# Shaping a minibinder against a Helicobacter suis beta-lactamase

The target is a protein from Helicobacter suis described as a beta-lactamase, and the chain used here may be one domain of it. Its binding site is a largely helical surface. The binder is an 84-residue helical miniprotein.

Target sequence: MGSAEGYFSLGVMYHDGQGIGKNYQKALQYYQKAANMGSALAYNNLAIMYHDGQGVVKDYQKAMEYYKKAADMGLASAYFNLGLMYHNGQSVGKDYQKALRYYRKAANGGVATAYHNLAIMYAKGQGVQKDLQKAKEYVKKACKIGYAERVTISRIVKLSSVIFL

Starting binder sequence: MISINEMKRKLEKAVYELAMEAYKIEDKTPEELKKLEKEDIKYLKKIKEDWKKENGENSKELEEFLEDKIEDLRDIYEILSSED

In silico complex, binder last:
Amino acid sequence: MGSAEGYFSLGVMYHDGQGIGKNYQKALQYYQKAANMGSALAYNNLAIMYHDGQGVVKDYQKAMEYYKKAADMGLASAYFNLGLMYHNGQSVGKDYQKALRYYRKAANGGVATAYHNLAIMYAKGQGVQKDLQKAKEYVKKACKIGYAERVTISRIVKLSSVIFL
Amino acid sequence: MISINEMKRKLEKAVYELAMEAYKIEDKTPEELKKLEKEDIKYLKKIKEDWKKENGENSKELEEFLEDKIEDLRDIYEILSSED
Repeated sequence: MGSAEGYFSLGVMYHDGQGIGKNYQKALQYYQKAANMGSALAYNNLAIMYHDGQGVVKDYQKAMEYYKKAADMGLASAYFNLGLMYHNGQSVGKDYQKALRYYRKAANGGVATAYHNLAIMYAKGQGVQKDLQKAKEYVKKACKIGYAERVTISRIVKLSSVIFL
Repeated sequence: MISINEMKRKLEKAVYELAMEAYKIEDKTPEELKKLEKEDIKYLKKIKEDWKKENGENSKELEEFLEDKIEDLRDIYEILSSED
């Protein structure tokens, strides 16, 4: 219970109401404890809660700060979430170049949804020249990684409901 | 009840999952791919309609996001239909 992993799991339980009543305030407290003990996943889930206003007032700048902390700790999904924020223009102006850079970092870390979003950006010509062949290559990579990632994500989702898609 | 941002993530995840399923069907004819595209678009619209029923209101932001995700699906099916 006094481990980062244990505190993270308690945060998930309170966030989702698993066997106990849902309680965003307790989820925040336990995620903060886990984050202070070096849980990149806890920083990522804190970011999502601020992004959505769950138990706190919605705050995109604070969400970005927490995503950056998780990314600095090597969590590839946090790079993906930063890419989404620049892609959609949340907290900051829409910036396709930064979205591409963050998606590429997430993709290098094995995040299949990052390859999927890169494929879309090449298909549309967002921040890059339109290139359907490159888009097709990225879809293939997303598919190959997504099968393995779906197995891993299924196990992670049982421990946390808010990691990402 | 879920927030607009949580619903946006649900829609993004749905597009990703639909894309991965569509990619696995390499032997489908152009007609079958067109039918699947229409079905997938309908599914996204249903997800958004279920949110509207639960929240009792419409959201211009979510409607615009939905249209963007529908365009993502159309792009995926265009990629799948393109010849090498």

At the outset, binder helix 1 runs from the target's His51 and Asp52, past His116, to Cys143. Helix 3 lies against the target's Ile120, Lys124 and Val139. All structures and binding outcomes here are computed predictions, and none is measured in an assay.

Every mutation is made in the binder. Each mutant is compared with the parent, meaning the best design so far.

## 1. E6H, K13H and E78Q

Under E6H, K13H and E78Q, predicted binding is essentially unaffected. His6 removes a negative charge near the target's Asp52 but only grazes that residue. Position 13 has no lasting target contact, and Gln78, like the glutamate before it, just brushes the target's Leu132. The parent is retained.

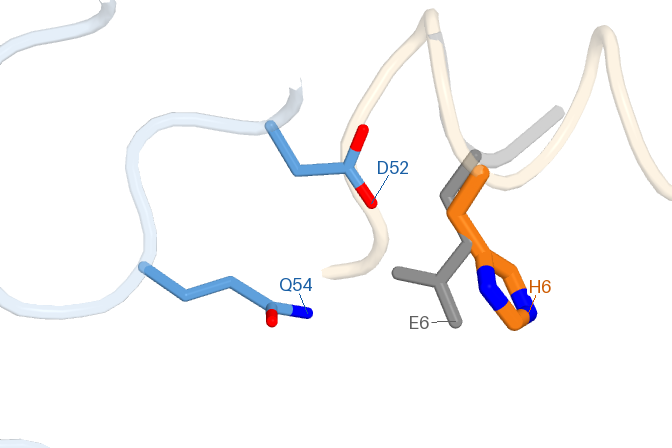
E6H beside target Asp52 and Gln54, with the old side chain in gray, the new one in orange and target residues in blue. Only one of the repeated predictions is pictured each time, with dashes for its possible hydrogen bonds; the discussion ignores those that don't recur across predictions.

## 2. K24F

With K24F, the prediction is that binding improves greatly. Lys24, on helix 1, has no steady partner, whereas Phe24 packs against the target's Cys143 and Tyr147. An aromatic ring probably suits this patch because it buries nonpolar surface without bringing a charge. The gain comes despite some lost packing at binder Met20, Tyr23 and Ile76. This mutant becomes the parent.

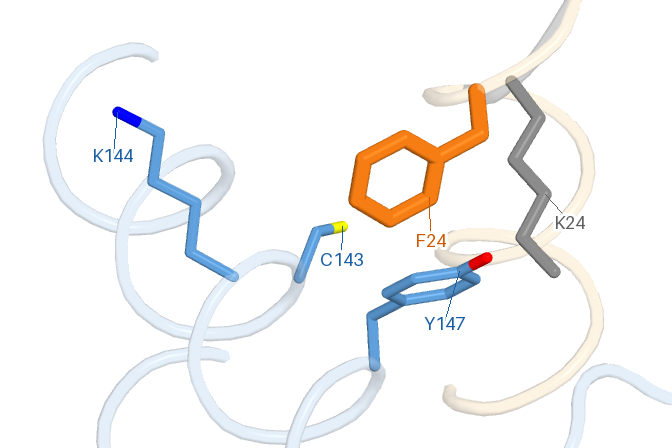
K24F with target Cys143, Lys144 and Tyr147.

## 3. N5E and Y16F

The N5E and Y16F pair seems to help predicted binding. Phe16, on helix 1, keeps the tyrosine's packing against target Ala112, Thr113, His116 and Ala142 and adds Gly146, while giving up a hydrogen bond to the Ala142 backbone. Glu5 loses the asparagine's hydrogen bonds to target His51, Tyr60 and Gln90 and rests against the like-charged Asp52.

Elsewhere, binder Glu6 no longer crowds that aspartate, Met20 reaches target Tyr147, and Glu21 forms a salt bridge with target Arg150. Neither mutation can be credited alone, and both are carried forward.

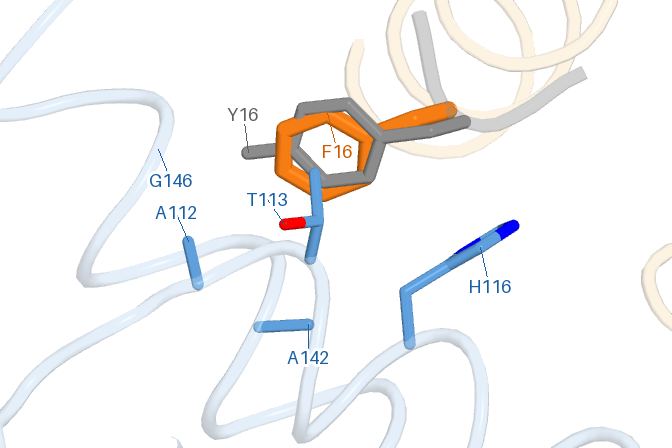
Y16F with target Ala112, Thr113, His116, Ala142 and Gly146.

## 4. E6D, Y23M and F24P

Under E6D, Y23M and F24P, predicted binding is far worse. Pro24 loses the ring's packing against target Cys143, Lys144 and Tyr147, and proline, lacking a backbone NH, can disturb a helix. Met23 keeps the tyrosine's partners and adds target Val139, while Asp6 brings negative charge close to target Asp52. The binder shifts position, and its Phe16 loses some packing. Proline is a plausible cause, though not an isolated one. The parent stays.

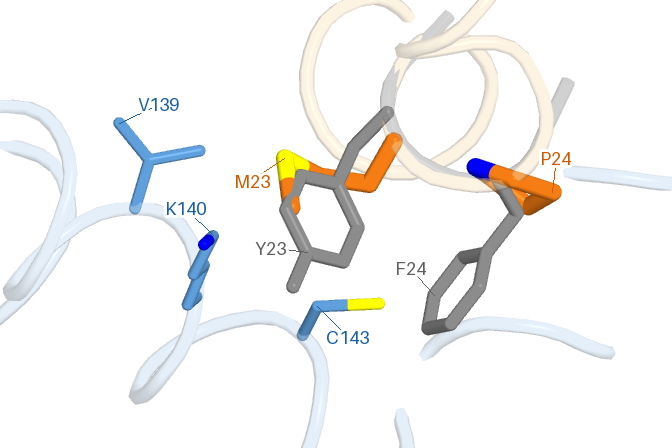
Y23M and F24P near target Val139, Lys140 and Cys143, with the old binder laid onto the new pose.

## 5. S3T and S59A

For S3T and S59A, the computed result is that binding deteriorates sharply. Both positions lie in loops: Thr3 only skims target Asp52, and position 59 has no steady target contact before or after. Binder Asp75 loses its hold on target Ala123 and Lys124, while Asp68 picks up the lysine. The contacts at the mutated sites do not explain so large a drop, and both mutations are discarded.

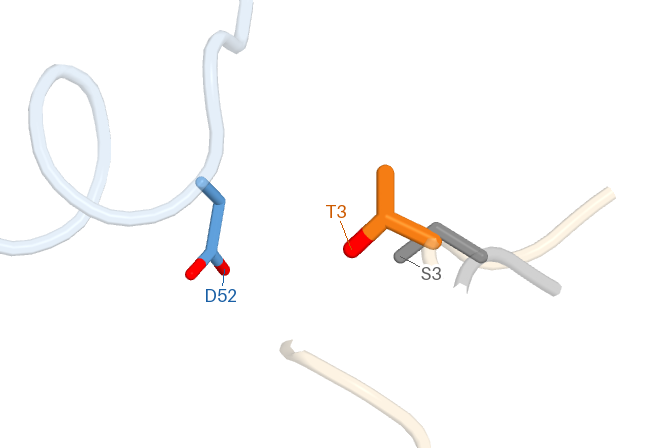
S3T near target Asp52.

## 6. R9A, F24Q and F65D

Together, R9A, F24Q and F65D seem to hurt predicted binding severely, leaving no reliable model of the complex. In the parent, Arg9 pairs with target Asp52 and Phe24 covers the patch around target Cys143. Alanine cannot form that salt bridge, and glutamine is a polar substitute for the ring. Phe65, on helix 3, hardly meets the target, so aspartate there might instead harm the binder's fold. These effects cannot be separated, and the parent stands.

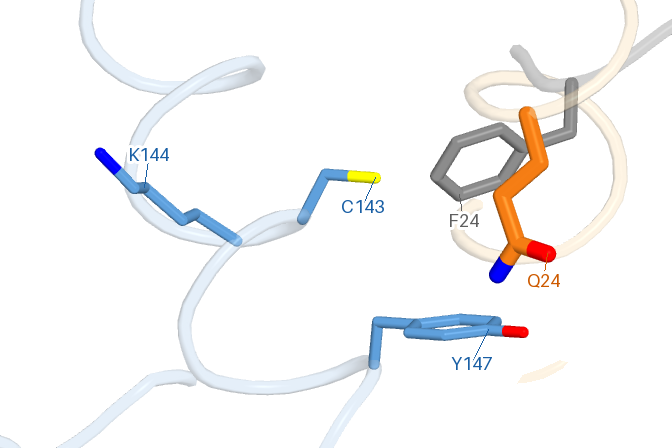
F24Q with target Cys143, Lys144 and Tyr147.

## 7. E6Q and D72N

Under E6Q and D72N, modelled binding is about the same. On helix 3, Asn72 still packs against target Ile120 and replaces the salt bridge to target Lys124 with a hydrogen bond, suggesting that a neutral polar group can serve here. Gln6 remains peripheral, and binder Asp75 loses its packing on target Ala123. Neither mutation is kept.

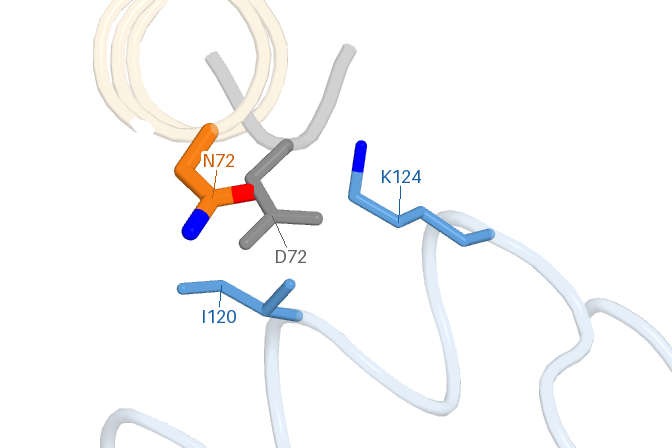
D72N with target Ile120 and Lys124.

## 8. M20V, E21D and S82V

With M20V, E21D and S82V, the prediction is that binding improves. Val20 gives up the methionine's contact with target Gly146 but keeps Cys143, Tyr147 and Arg150, and the shorter Asp21 preserves the salt bridge to Arg150. In the loop after helix 3, Val82 retains the serine's backbone hydrogen bond to target Lys136 and adds packing against Leu132 and Lys136.

Binder Ile79 also gains target Ala119, and the Glu83 backbone bonds to target Gln133. The extra nonpolar contact may contribute, although no mutation is tested alone. All three enter the new parent.

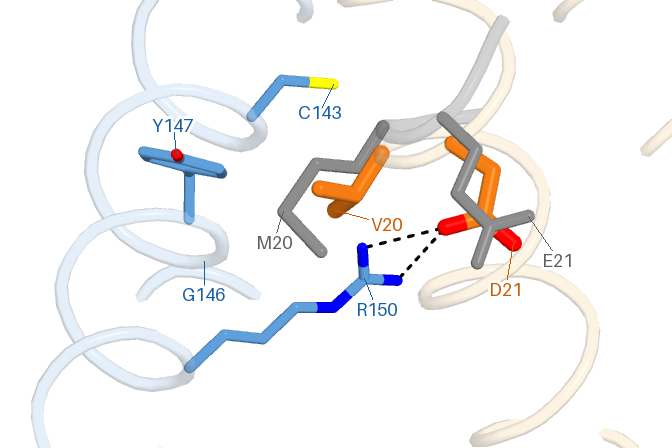
M20V and E21D with target Cys143, Gly146, Tyr147 and Arg150.

## 9. E71D

The E71D change seems to do little to predicted binding. On helix 3, Glu71 only grazes target Lys124, whereas Asp71 forms a salt bridge with it, and binder Ile76 regains target Ile120. The lysine already pairs with binder Asp72 and Asp75, which may be why another acid adds little. The parent is unchanged.

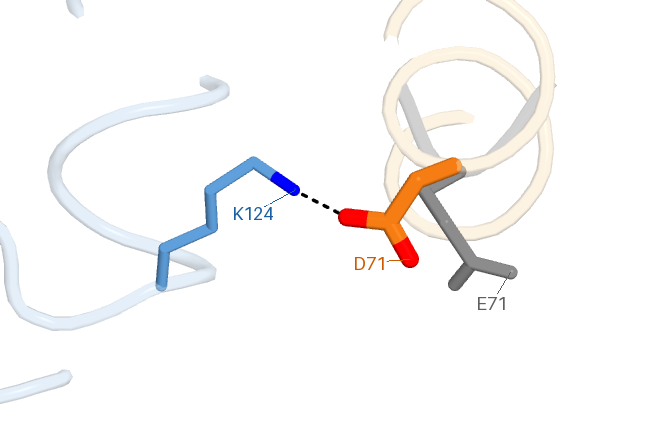
E71D beside target Lys124.

## 10. D21E and D72S

Under D21E and D72S, predicted binding is worse. The longer Glu21 leaves target Arg150 for Arg155, and binder Glu17 and Val20 also lose their contacts with Arg150. Ser72 is scarcely within reach of target Ile120 and Lys124, both of which aspartate engages. Either loss could matter, although glutamate at 21 does pair with Arg150 in an earlier parent. Both mutations are dropped.

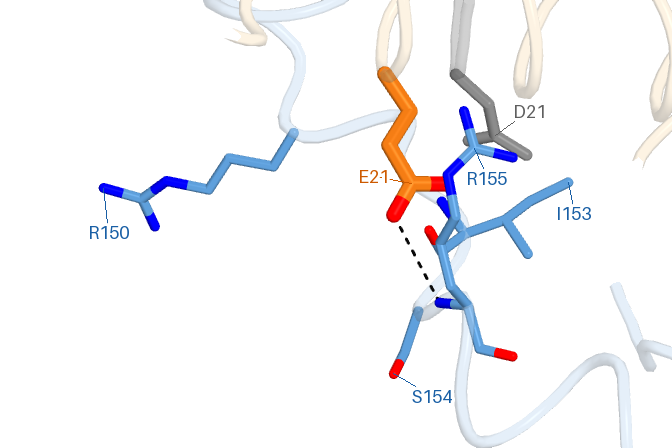
D21E with target Arg150, Ile153, Ser154 and Arg155.

## 11. S3T, E63K and E71D

For S3T, E63K and E71D, the computed result is that binding holds steady. Positions 3 and 63 have no lasting target contact, and Asp71 again pairs with target Lys124 to no evident benefit. Thr3 is tolerated here, so the drop in mutant 5 may depend on S59A or on that earlier parent. The current parent remains.

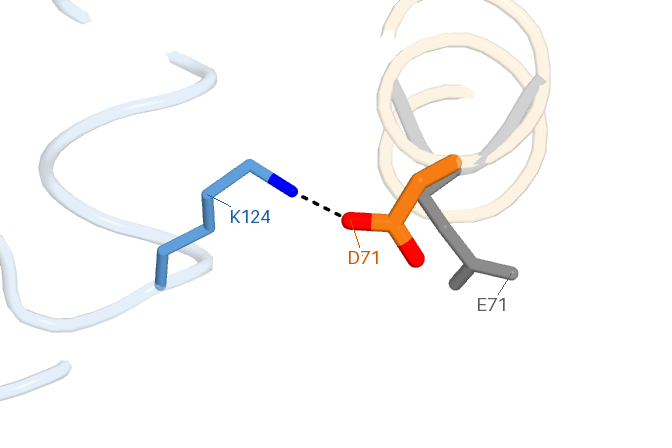
E71D with target Lys124.

## 12. E6Q and S81M

The E6Q and S81M pair seems to make no real difference to predicted binding. Glu6 brushes target Lys22, Tyr24 and Gln54, and Gln6 brushes only the last of these. Met81, on helix 3, finds no steady partner, just as serine finds none, so its added nonpolar surface probably goes unused. Neither is adopted.

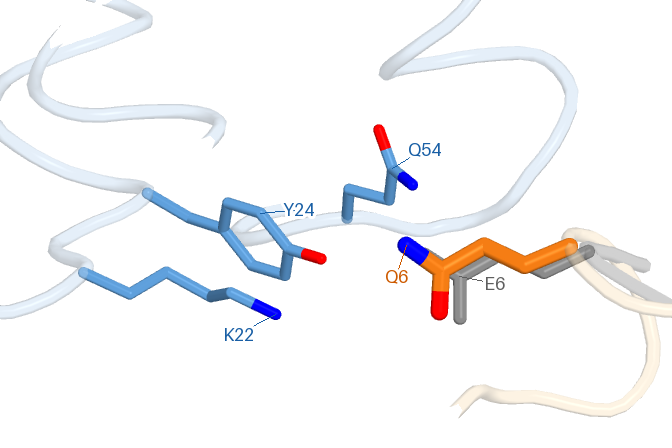
E6Q near target Lys22, Tyr24 and Gln54.

## 13. E17Q, F24L and I79W

Under E17Q, F24L and I79W, predicted binding is far worse, and no dependable pose emerges. Gln17 lacks the charge that pairs Glu17 with target Arg150, and Leu24 lacks the ring that meets target Tyr147. In the parent, Ile79 nestles among target Ala119, Ala123, Ala135, Lys136 and Val139, where tryptophan may be too bulky. No single cause can be assigned, and the parent is kept.

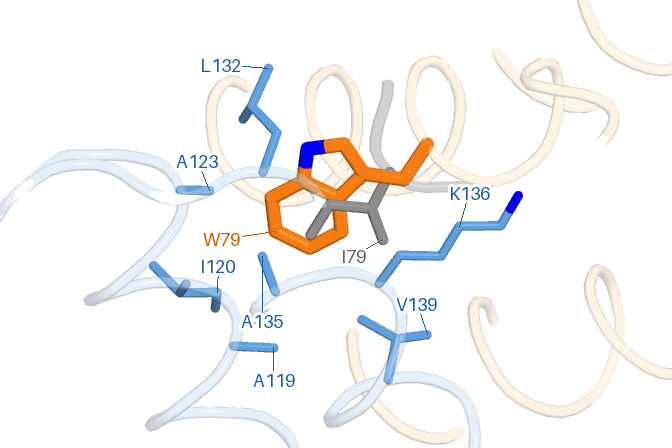
I79W among target Ala119, Ile120, Ala123, Leu132, Ala135, Lys136 and Val139.

## 14. L18F, F24G and D72N

With L18F, F24G and D72N, the prediction is that binding deteriorates. Gly24 has no side chain to pack against target Cys143, Lys144 and Tyr147. Position 18 has no steady target contact either way, Asn72 again hydrogen-bonds to target Lys124, and binder Asp84 gains a salt bridge to target Lys140. Since D72N is tolerated in mutant 7, the missing ring is the likeliest cause, though an effect of Phe18 cannot be excluded. The parent stays.

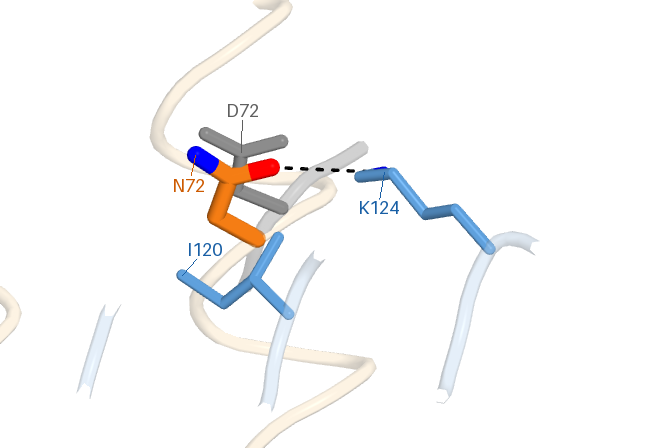
D72N beside target Ile120 and Lys124.

## 15. R9K and V20Y

The R9K and V20Y pair seems to hurt predicted binding greatly. Arg9 hydrogen-bonds to target His51 and pairs with Asp52, while Lys9, despite having the same charge, does neither and only grazes target Ile48. Tyr20 keeps target Cys143 and Arg150 but loses Tyr147, and binder Glu17, Phe24 and Asp75 lose contacts too. Arginine's reach and branched tip may be needed, or tyrosine may crowd its neighbours. Neither mutation is retained.

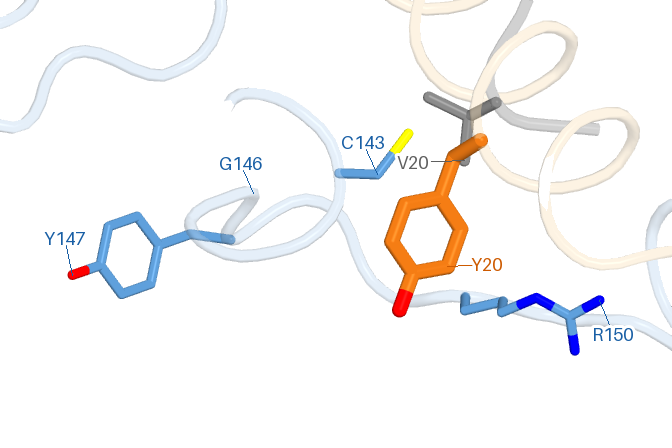
V20Y with target Cys143, Gly146, Tyr147 and Arg150.

## 16. I70L

Under I70L, modelled binding is essentially unaffected. Neither residue at this helix 3 position makes steady contact with the target, and the two are alike in size and nonpolar character. The parent keeps isoleucine.

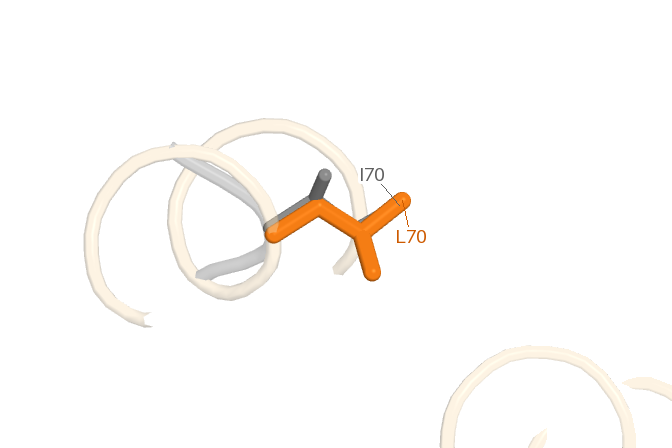
I70L, with no target residue close enough to be drawn.

## 17. E32D

For E32D, the computed result is that binding holds steady. The mutation shortens an acidic side chain on helix 2, which has no lasting target contact before or after. The parent keeps glutamate.

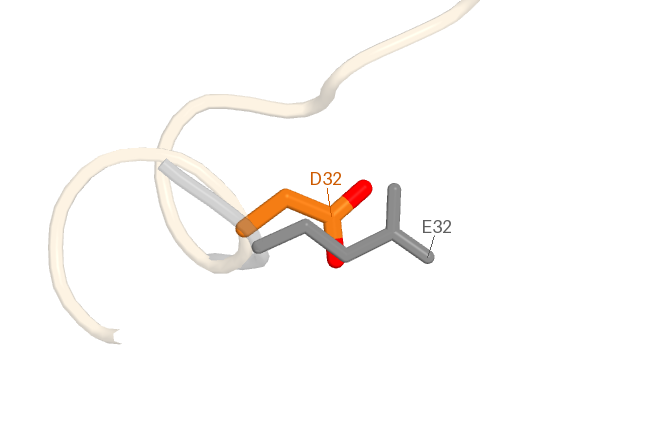
E32D, too far from the target for any of its residues to be drawn.

## 18. F16T

The F16T change seems to hurt predicted binding severely, with no trustworthy pose remaining. Phe16 spans target Ala112, Thr113, His116, Ala142 and Gly146, a surface that small, polar threonine is unlikely to cover. Because this mutation stands alone, and tyrosine also packs here, it suggests that position 16 needs a large ring. The parent is retained.

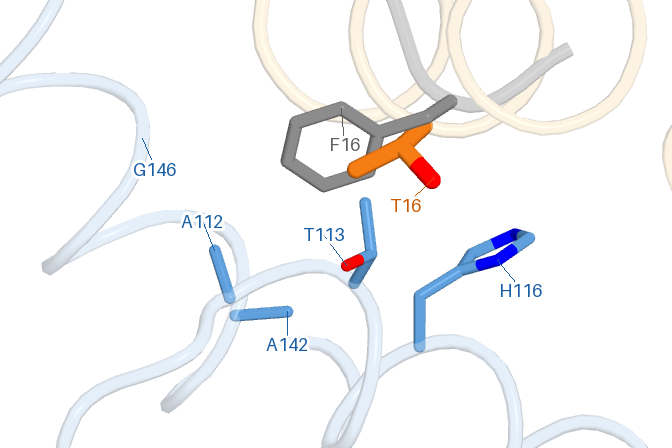
F16T with target Ala112, Thr113, His116, Ala142 and Gly146.

## The resulting design

The best design is mutant 8, which carries N5E, Y16F, M20V, E21D, K24F and S82V. It is predicted to bind far better than the starting design, and its interface is modelled with confidence.

Final binder sequence: MISIEEMKRKLEKAVFELAVDAYFIEDKTPEELKKLEKEDIKYLKKIKEDWKKENGENSKELEEFLEDKIEDLRDIYEILSVED

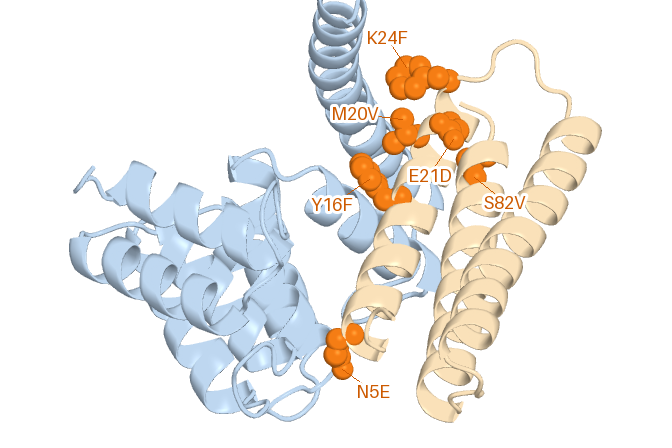
The final complex, with the target in pale blue, the binder in pale orange and the side chains that differ from the start as orange spheres.

## What this target wants from a binder

The predictions favor aromatic rings on helix 1: Phe16 against the target surface around His116 and Ala142, and Phe24 against target Cys143 and Tyr147. Single mutations support both. Binder Val20 and Tyr23 extend the packing around that cysteine, while Ile79 and Val82 supply compact nonpolar side chains near target Val139 and Leu132, respectively.

Around this core, the models favor binder Arg9 opposite target Asp52, the acids Glu17 and Asp21 opposite target Arg150, and Asp72 and Asp75 opposite target Lys124, with asparagine tolerated at 72. The evidence for these pairings is less direct. Another acid at 71 brings no predicted gain, nor do the conservative changes away from the interface at 32 and 70.

The predictions argue against losing the ring at 16 or 24. More tentatively, since these mutations come in combination, they disfavor replacing Arg9, shrinking position 72 to serine, or placing bulky aromatics at 20 or 79.